The binder covers a mixed surface of a DUF2239 domain-containing protein from Deinococcus, made up of helices, the loop between them, and neighbouring strands and loops. Interfaces are scored on predicted structures, so every structure and effect described here is computed rather than measured.

The target sequence is: MSTYTAFLGQARLITAPLPELLGEVKRHLDAAGEALPLLIFDDRSGEPVDFNFQGSLAQVLARHLPPDPAPLGKAPEGREVRLLPRQWAWLDAQPGGASAALRRMVDEQRKTGAGRERARLATEATSRFLTTLAGELDGLEDVQRALYAKDRARFEALLFASSWPEGISAHALYLAQPAFGED

The starting design, a minibinder of 67 residues, is: MSEEEERERERRRYEGKLEDVRQFIEITEDFIARMQNPWLKEFFKRLYEKFKERERKYEWILKFIYP

In silico complex, binder last:
Amino acid sequence: MSTYTAFLGQARLITAPLPELLGEVKRHLDAAGEALPLLIFDDRSGEPVDFNFQGSLAQVLARHLPPDPAPLGKAPEGREVRLLPRQWAWLDAQPGGASAALRRMVDEQRKTGAGRERARLATEATSRFLTTLAGELDGLEDVQRALYAKDRARFEALLFASSWPEGISAHALYLAQPAFGED
Amino acid sequence: MSEEEERERERRRYEGKLEDVRQFIEITEDFIARMQNPWLKEFFKRLYEKFKERERKYEWILKFIYP
Repeated sequence: MSTYTAFLGQARLITAPLPELLGEVKRHLDAAGEALPLLIFDDRSGEPVDFNFQGSLAQVLARHLPPDPAPLGKAPEGREVRLLPRQWAWLDAQPGGASAALRRMVDEQRKTGAGRERARLATEATSRFLTTLAGELDGLEDVQRALYAKDRARFEALLFASSWPEGISAHALYLAQPAFGED
Repeated sequence: MSEEEERERERRRYEGKLEDVRQFIEITEDFIARMQNPWLKEFFKRLYEKFKERERKYEWILKFIYP
């Protein structure tokens, strides 16, 4: 489940799925009565997102949430795939036949690459977040180096020993967990 | 530890710092180009200038201190 995170300056206000985040931020803005230094991040990418909070909460939600997707009425059906005769012969000879073989091969390729892709995306998201909110903080370069070296112990030790605002350190740890791979 | 080994260690350290700050610059440039909100653009322009100052500092160190 993807989350968004709102910061007021250096203080983390909320980390939540988008509908909940929009509601909490809207309540904060209405109560404060003026624009504050608000940064909202898409935690999947680490990128700041620019939402329009004018109007009622209902208008904000309608503006920024996708309409409900149509329910999946049924699984995607088979599609025609053209392969060479030797490729079909090989597939047909596999345990369970060509369809089962293709299904296994696709699943294996997804599994083999999924962990590395998730780690890569988390590294980039953490780096973008840190660049944005930790850019003026001492030790950013060391934290960044530990992140890209996949050195969890050093990354965590640097953040725990730092004088960084608690919200920034905590969110960097949250974003970076997939970056260090699967044990 | 030899003076040569210590000097090489420091050179590599600053080379790493330079590589890191150039990555920060690229991220910041991308955000400046894509942000429409003027406050966000100015926020990232200010960060960009600070990273450029660091880049110049590290380049100077590598050129004149650890050539």

The binder presents two helices to this surface. Each variant is compared with the parent sequence, meaning the best design up to that point.

Carrying Q23->H, the binder is predicted to engage the target about as strongly as the parent sequence, which is retained. On the first helix, Q23 hydrogen-bonds to target Y148, whereas histidine only grazes Y148 and S127. That bond therefore seems dispensable.

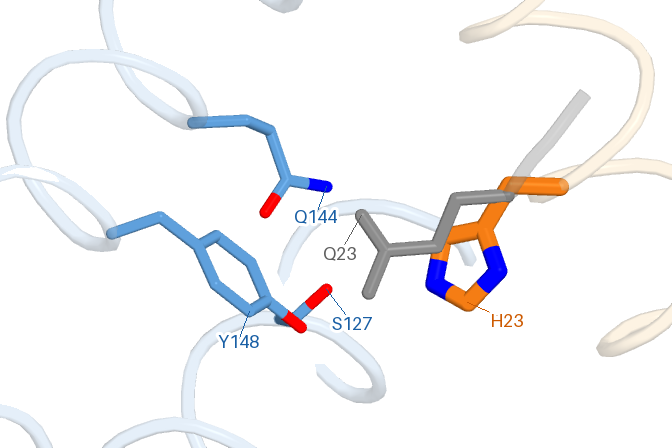
Q23->H near target S127, Q144 and Y148, with the old side chain in gray, the new in orange and target residues in blue. Throughout, dashed lines are the polar contacts of just the one model drawn; only those that persist from model to model count as bonds in the text.

Following F43->I and F44->T, the modelled complex shows impaired binding. These phenylalanines of the second helix flank target T132, with F43 also reaching L39 and F44 reaching P48. The variant has no reliable placement. Smaller, β-branched side chains may cover this patch poorly, though the two effects cannot be separated.

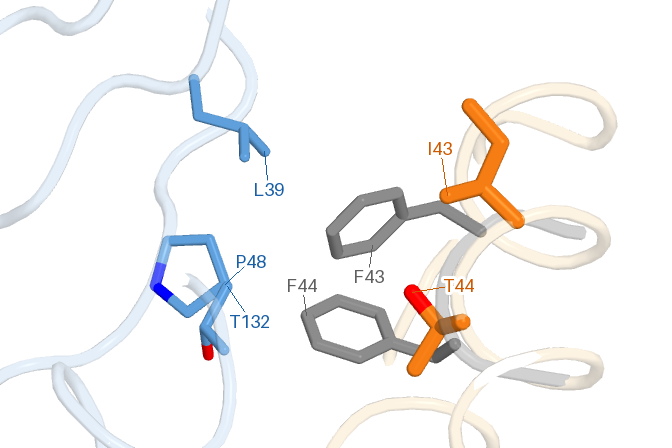
F43->I and F44->T, overlaid on the parent pose, with target L39, P48 and T132.

One would expect the variant with R34->W and F51->W to bind more weakly than the parent sequence. Binder R34 forms a salt bridge with target E47, while F51 rests against T131 and G135. No dependable pose emerges, and the lost charge, the added bulk or both could be responsible.

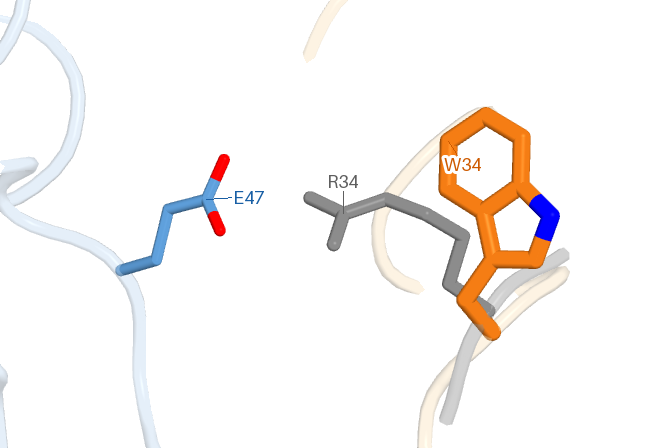
R34->W beside target E47, overlaid on the parent pose.

With E19->G and L47->A, the predicted interaction is weaker, and the binder's position becomes uncertain. Its E19 had paired with target R145, and its L47 had covered T132. Glycine removes a charge and tends to loosen helices, while alanine offers less nonpolar surface, so either replacement might contribute.

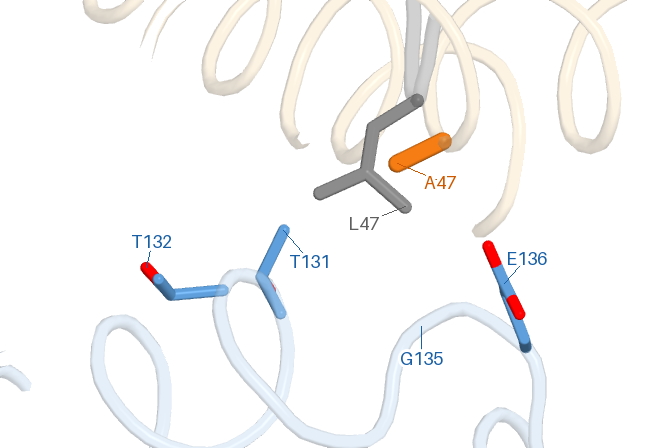
L47->A with target T131, T132, G135 and E136.

After F44->H, computed binding is impaired and no convincing pose remains. Phenylalanine lies against target P48 and T132. Histidine is smaller and more polar, and in this sequence it apparently gains too little to offset the lost nonpolar contact.

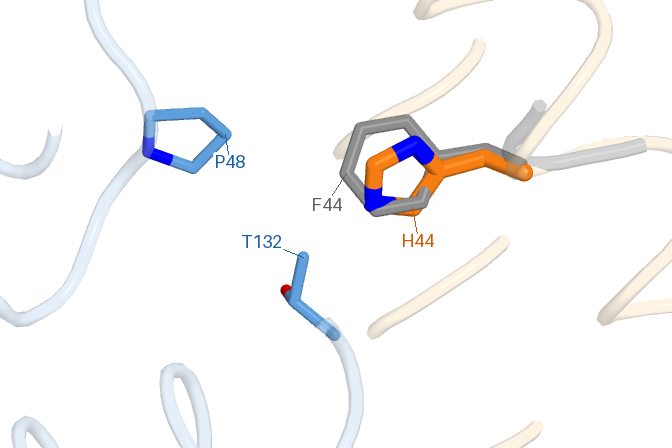
F44->H, overlaid on the parent pose, with target P48 and T132.

The Q23->W variant is expected to bind more weakly. The glutamine that hydrogen-bonds to target Y148 gives way to a large indole, and the complex cannot be modelled with confidence. Since histidine is tolerated here, size is a likelier cause than the missing bond.

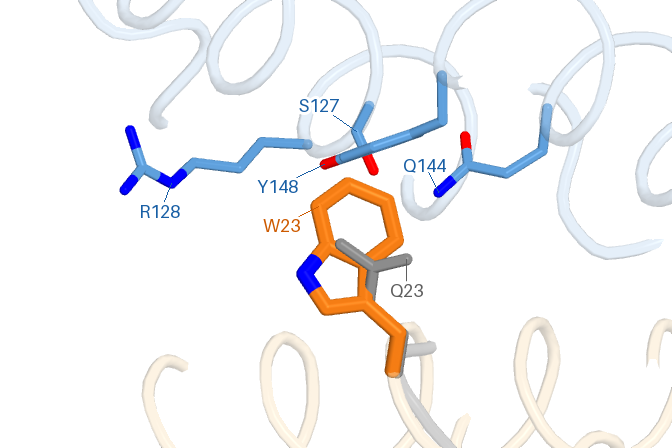
Q23->W, overlaid on the parent pose, with target S127, R128, Q144 and Y148.

Carrying F24->T, the binder forms a weaker predicted interaction, without a well-defined pose. Its F24 sits against target L140, E141 and Q144. Threonine is probably too short to replace the broad face of that ring.

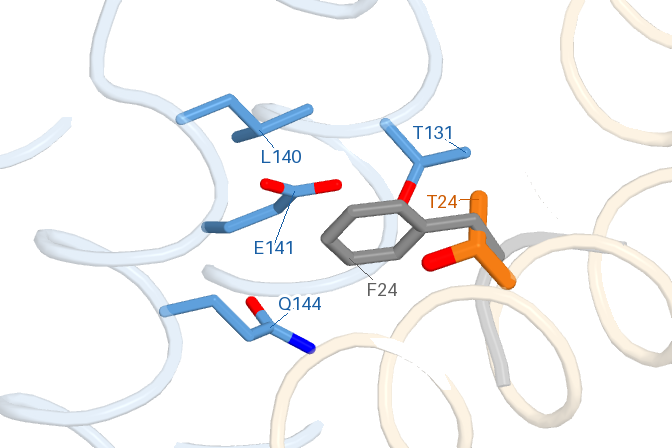
F24->T, overlaid on the parent pose, with target T131, L140, E141 and Q144.

Following Q23->H and F43->H, the complex shows greatly improved predicted binding, and this variant becomes the parent sequence. H23 now hydrogen-bonds to target Q144 and leans on Y148. H43 exchanges nonpolar contact with L39 and T132 for a hydrogen bond to the T132 backbone. Nearby, binder L40 shifts from target D50 to P48, and I27 reaches S127. Because Q23->H alone changes little, the gain appears to need H43, possibly in cooperation with H23.

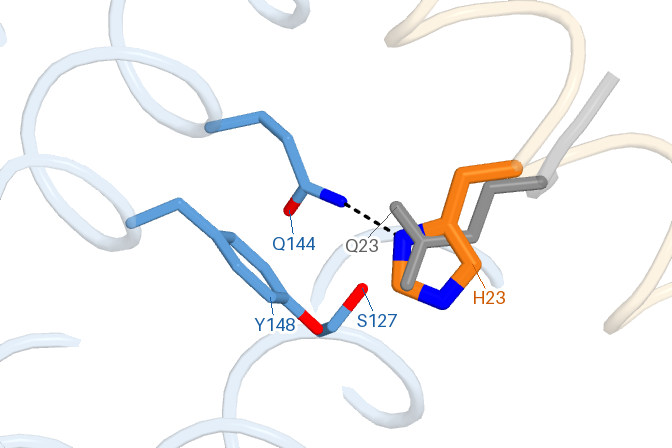
Q23->H with target S127, Q144 and Y148.

One would expect the L40->I variant to bind far more weakly than this new parent. Leucine meets target P48, but isoleucine yields no trustworthy pose. As the two are isomers, shape probably matters, with branching next to the backbone fitting less well.

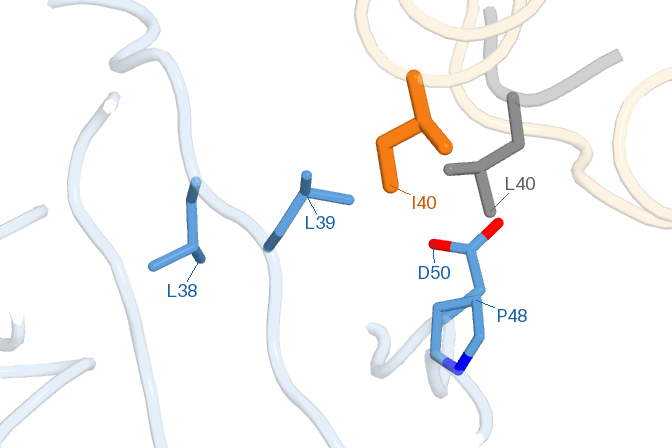
L40->I with target L38, L39, P48 and D50.

With L47->E, the modelled interaction is much weaker and the binder finds no settled position. Its leucine lies over target T132 and G135. Glutamate would bring a partly buried charge close to target E136, which plausibly explains the loss.

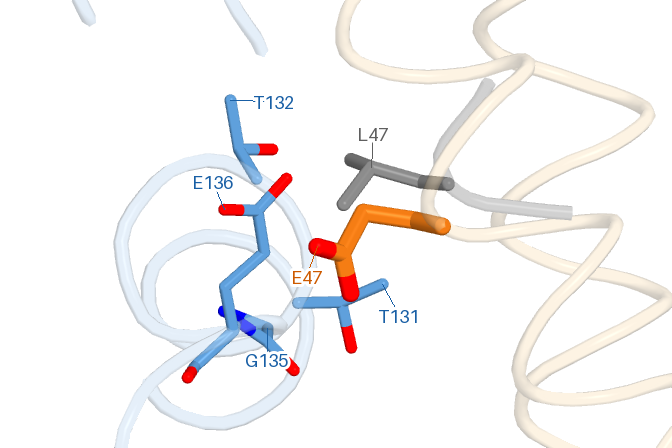
L47->E with target T131, T132, G135 and E136.

After W39->V, predicted binding is impaired. The tryptophan, early in the second helix, spans target P37 and L39. Valine makes no persistent contact, and neighbouring binder L40 loses P48, suggesting that the large ring helps seat this end of the helix.

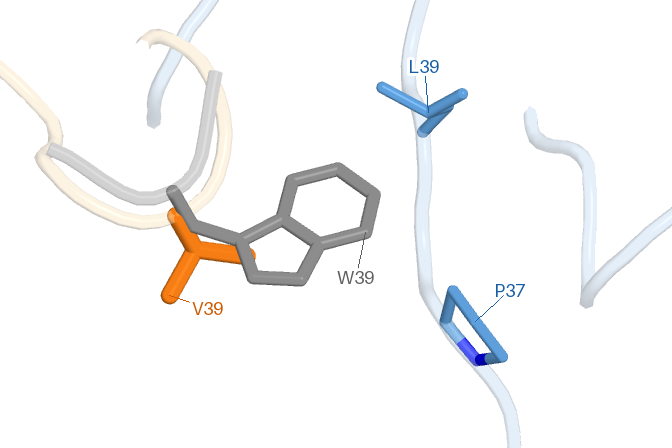
W39->V with target P37 and L39.

The I27->N variant is expected to bind far more weakly, and its placement is unreliable. Binder I27 nestles among target S127, R128 and T131. Although these residues are polar, their carbon atoms offer a surface that seems to suit isoleucine better than an amide.

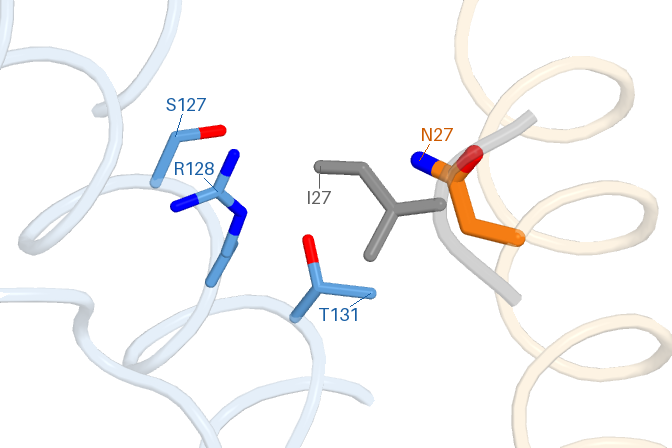
I27->N with target S127, R128 and T131.

Carrying F24->M, the binder forms a much weaker predicted interaction. Phenylalanine here touches target T131, L140, E141 and Q144, of which methionine keeps only T131. Binder E19 also loses its salt bridge to R145, and new contacts with target D50 do not compensate. Together with the threonine result, this suggests a need for a broad, rigid ring.

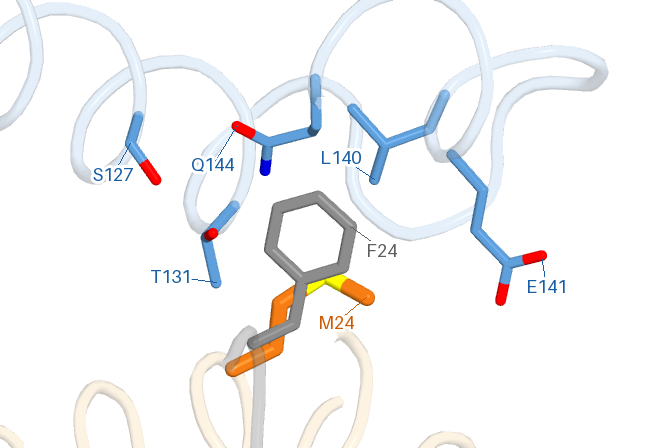
F24->M with target S127, T131, L140, E141 and Q144.

Following T28->L, computed binding is severely impaired, with no credible pose. Binder T28 only brushes target T131, so its contacts do not explain the result. Leucine may simply lack room.

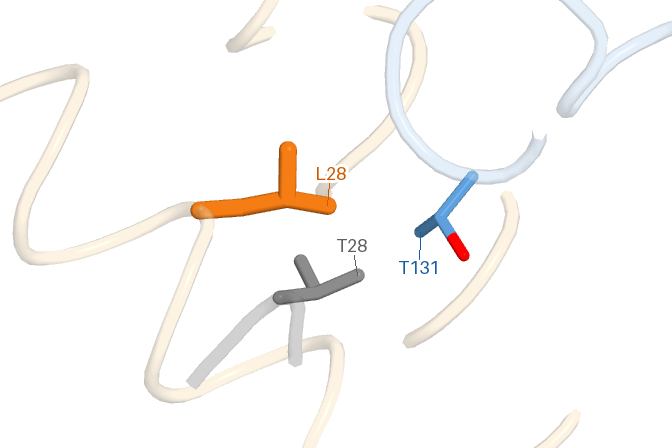
T28->L beside target T131.

One would expect the F44->H variant of the current parent to bind more tightly, and it is carried forward. Histidine gives up the phenylalanine's contact with target P48 but stays against T132 and adds a hydrogen bond to it. The same replacement weakens predicted binding in the starting design, so H23 and H43 presumably create a setting in which this bond can form.

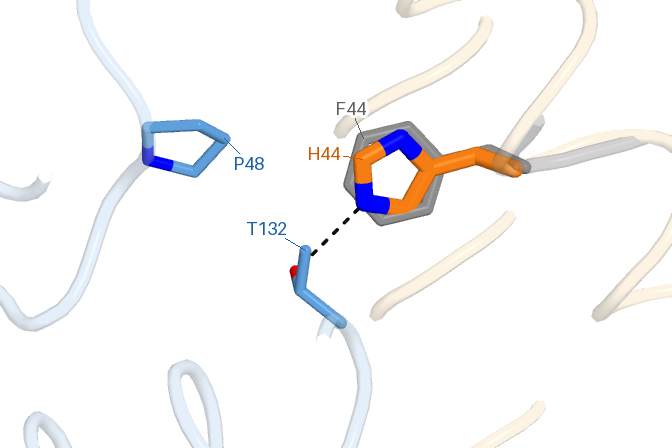
F44->H with target P48 and T132.

With D20->P and K50->R, the predicted interaction is weaker. Binder P20 still touches target E141, Q144 and R145 but lacks the aspartate's salt bridge to R145, while R50 pairs with E136 as lysine did. Binder G16 and E19 lose their bonds to R145, and K17 its bridge to D142. Proline may distort the first helix, although neither replacement is tested alone.

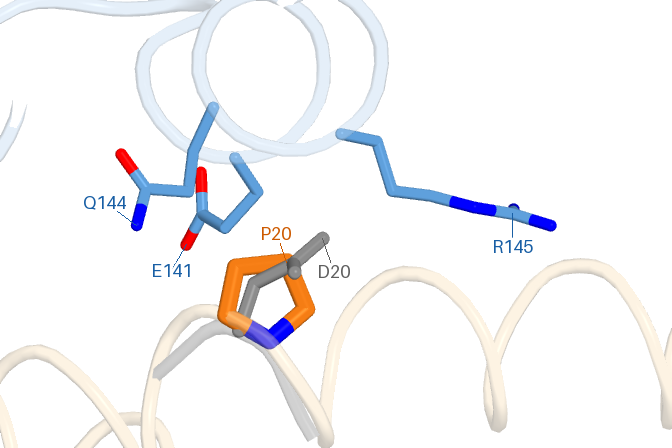
D20->P with target E141, Q144 and R145.

After D20->A, the modelled complex shows improved binding, and the variant becomes the parent sequence. Alanine retains contact with target E141 and Q144, and binder V21 now reaches E141. The bonds from binder positions 16, 19 and 20 to R145 all disappear, so they seem inessential. Alanine favors helices and removes a negative charge next to E141, either of which could explain the gain.

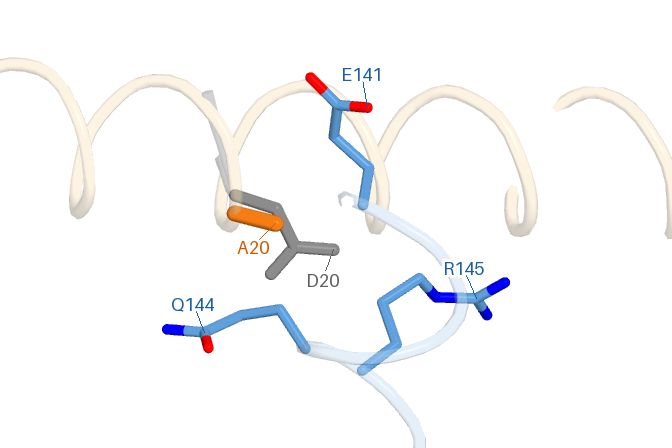
D20->A with target E141, Q144 and R145.

The I27->W variant is expected to bind far more weakly. Tryptophan keeps the isoleucine's contacts with target S127, R128 and T131, reaches E124 and hydrogen-bonds to S127. These additions do not account for the decline, which may reflect strain from fitting so large a ring.

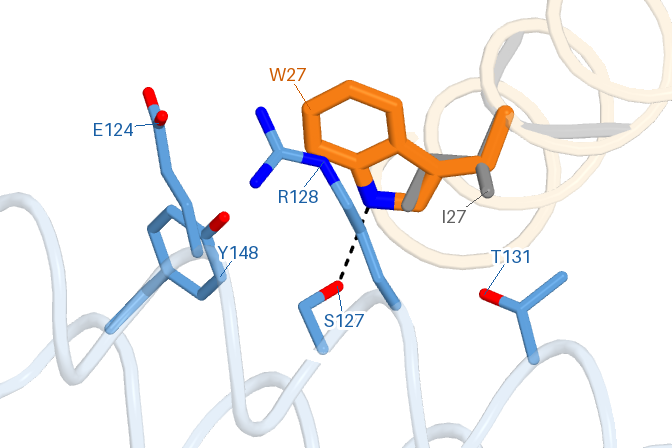
I27->W with target E124, S127, R128, T131 and Y148.

The best design overall carries D20->A, Q23->H, F43->H and F44->H. It has a confidently modelled interface and is predicted to bind far better than the starting design.

Its sequence is: MSEEEERERERRRYEGKLEAVRHFIEITEDFIARMQNPWLKEHHKRLYEKFKERERKYEWILKFIYP

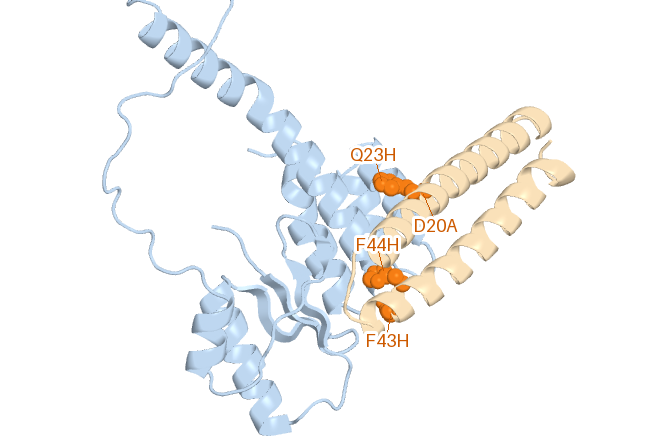
The final complex, with the target in pale blue, the binder in pale orange and side chains that differ from the start as orange spheres.

For this target, the predictions favor closely fitted nonpolar side chains combined with well-placed hydrogen bonds. On the binder's first helix, they favor phenylalanine at 24 against target T131, L140 and Q144, isoleucine at 27 against S127 and R128, a small alanine at 20 beside E141, and threonine over leucine at 28. On the second, they favor tryptophan at 39 over target P37 and L39, leucine at 40 against P48, and leucine at 47 over T132 and G135. Histidines at 43 and 44 hydrogen-bond to target T132, and H23 to Q144, with H44 favored only once the other two are present. Binder R34 pairs with target E47, and R54 and Y58 engage E141, though none is tested alone.

The predictions argue against shrinking the rings at binder positions 24 and 39, placing tryptophan at 23 or 27, β-branching at 40, an amide at 27 or an acid at 47, and, less certainly, proline at 20. Fit to the surface appears to matter more than accumulating contacts or preserving every salt bridge.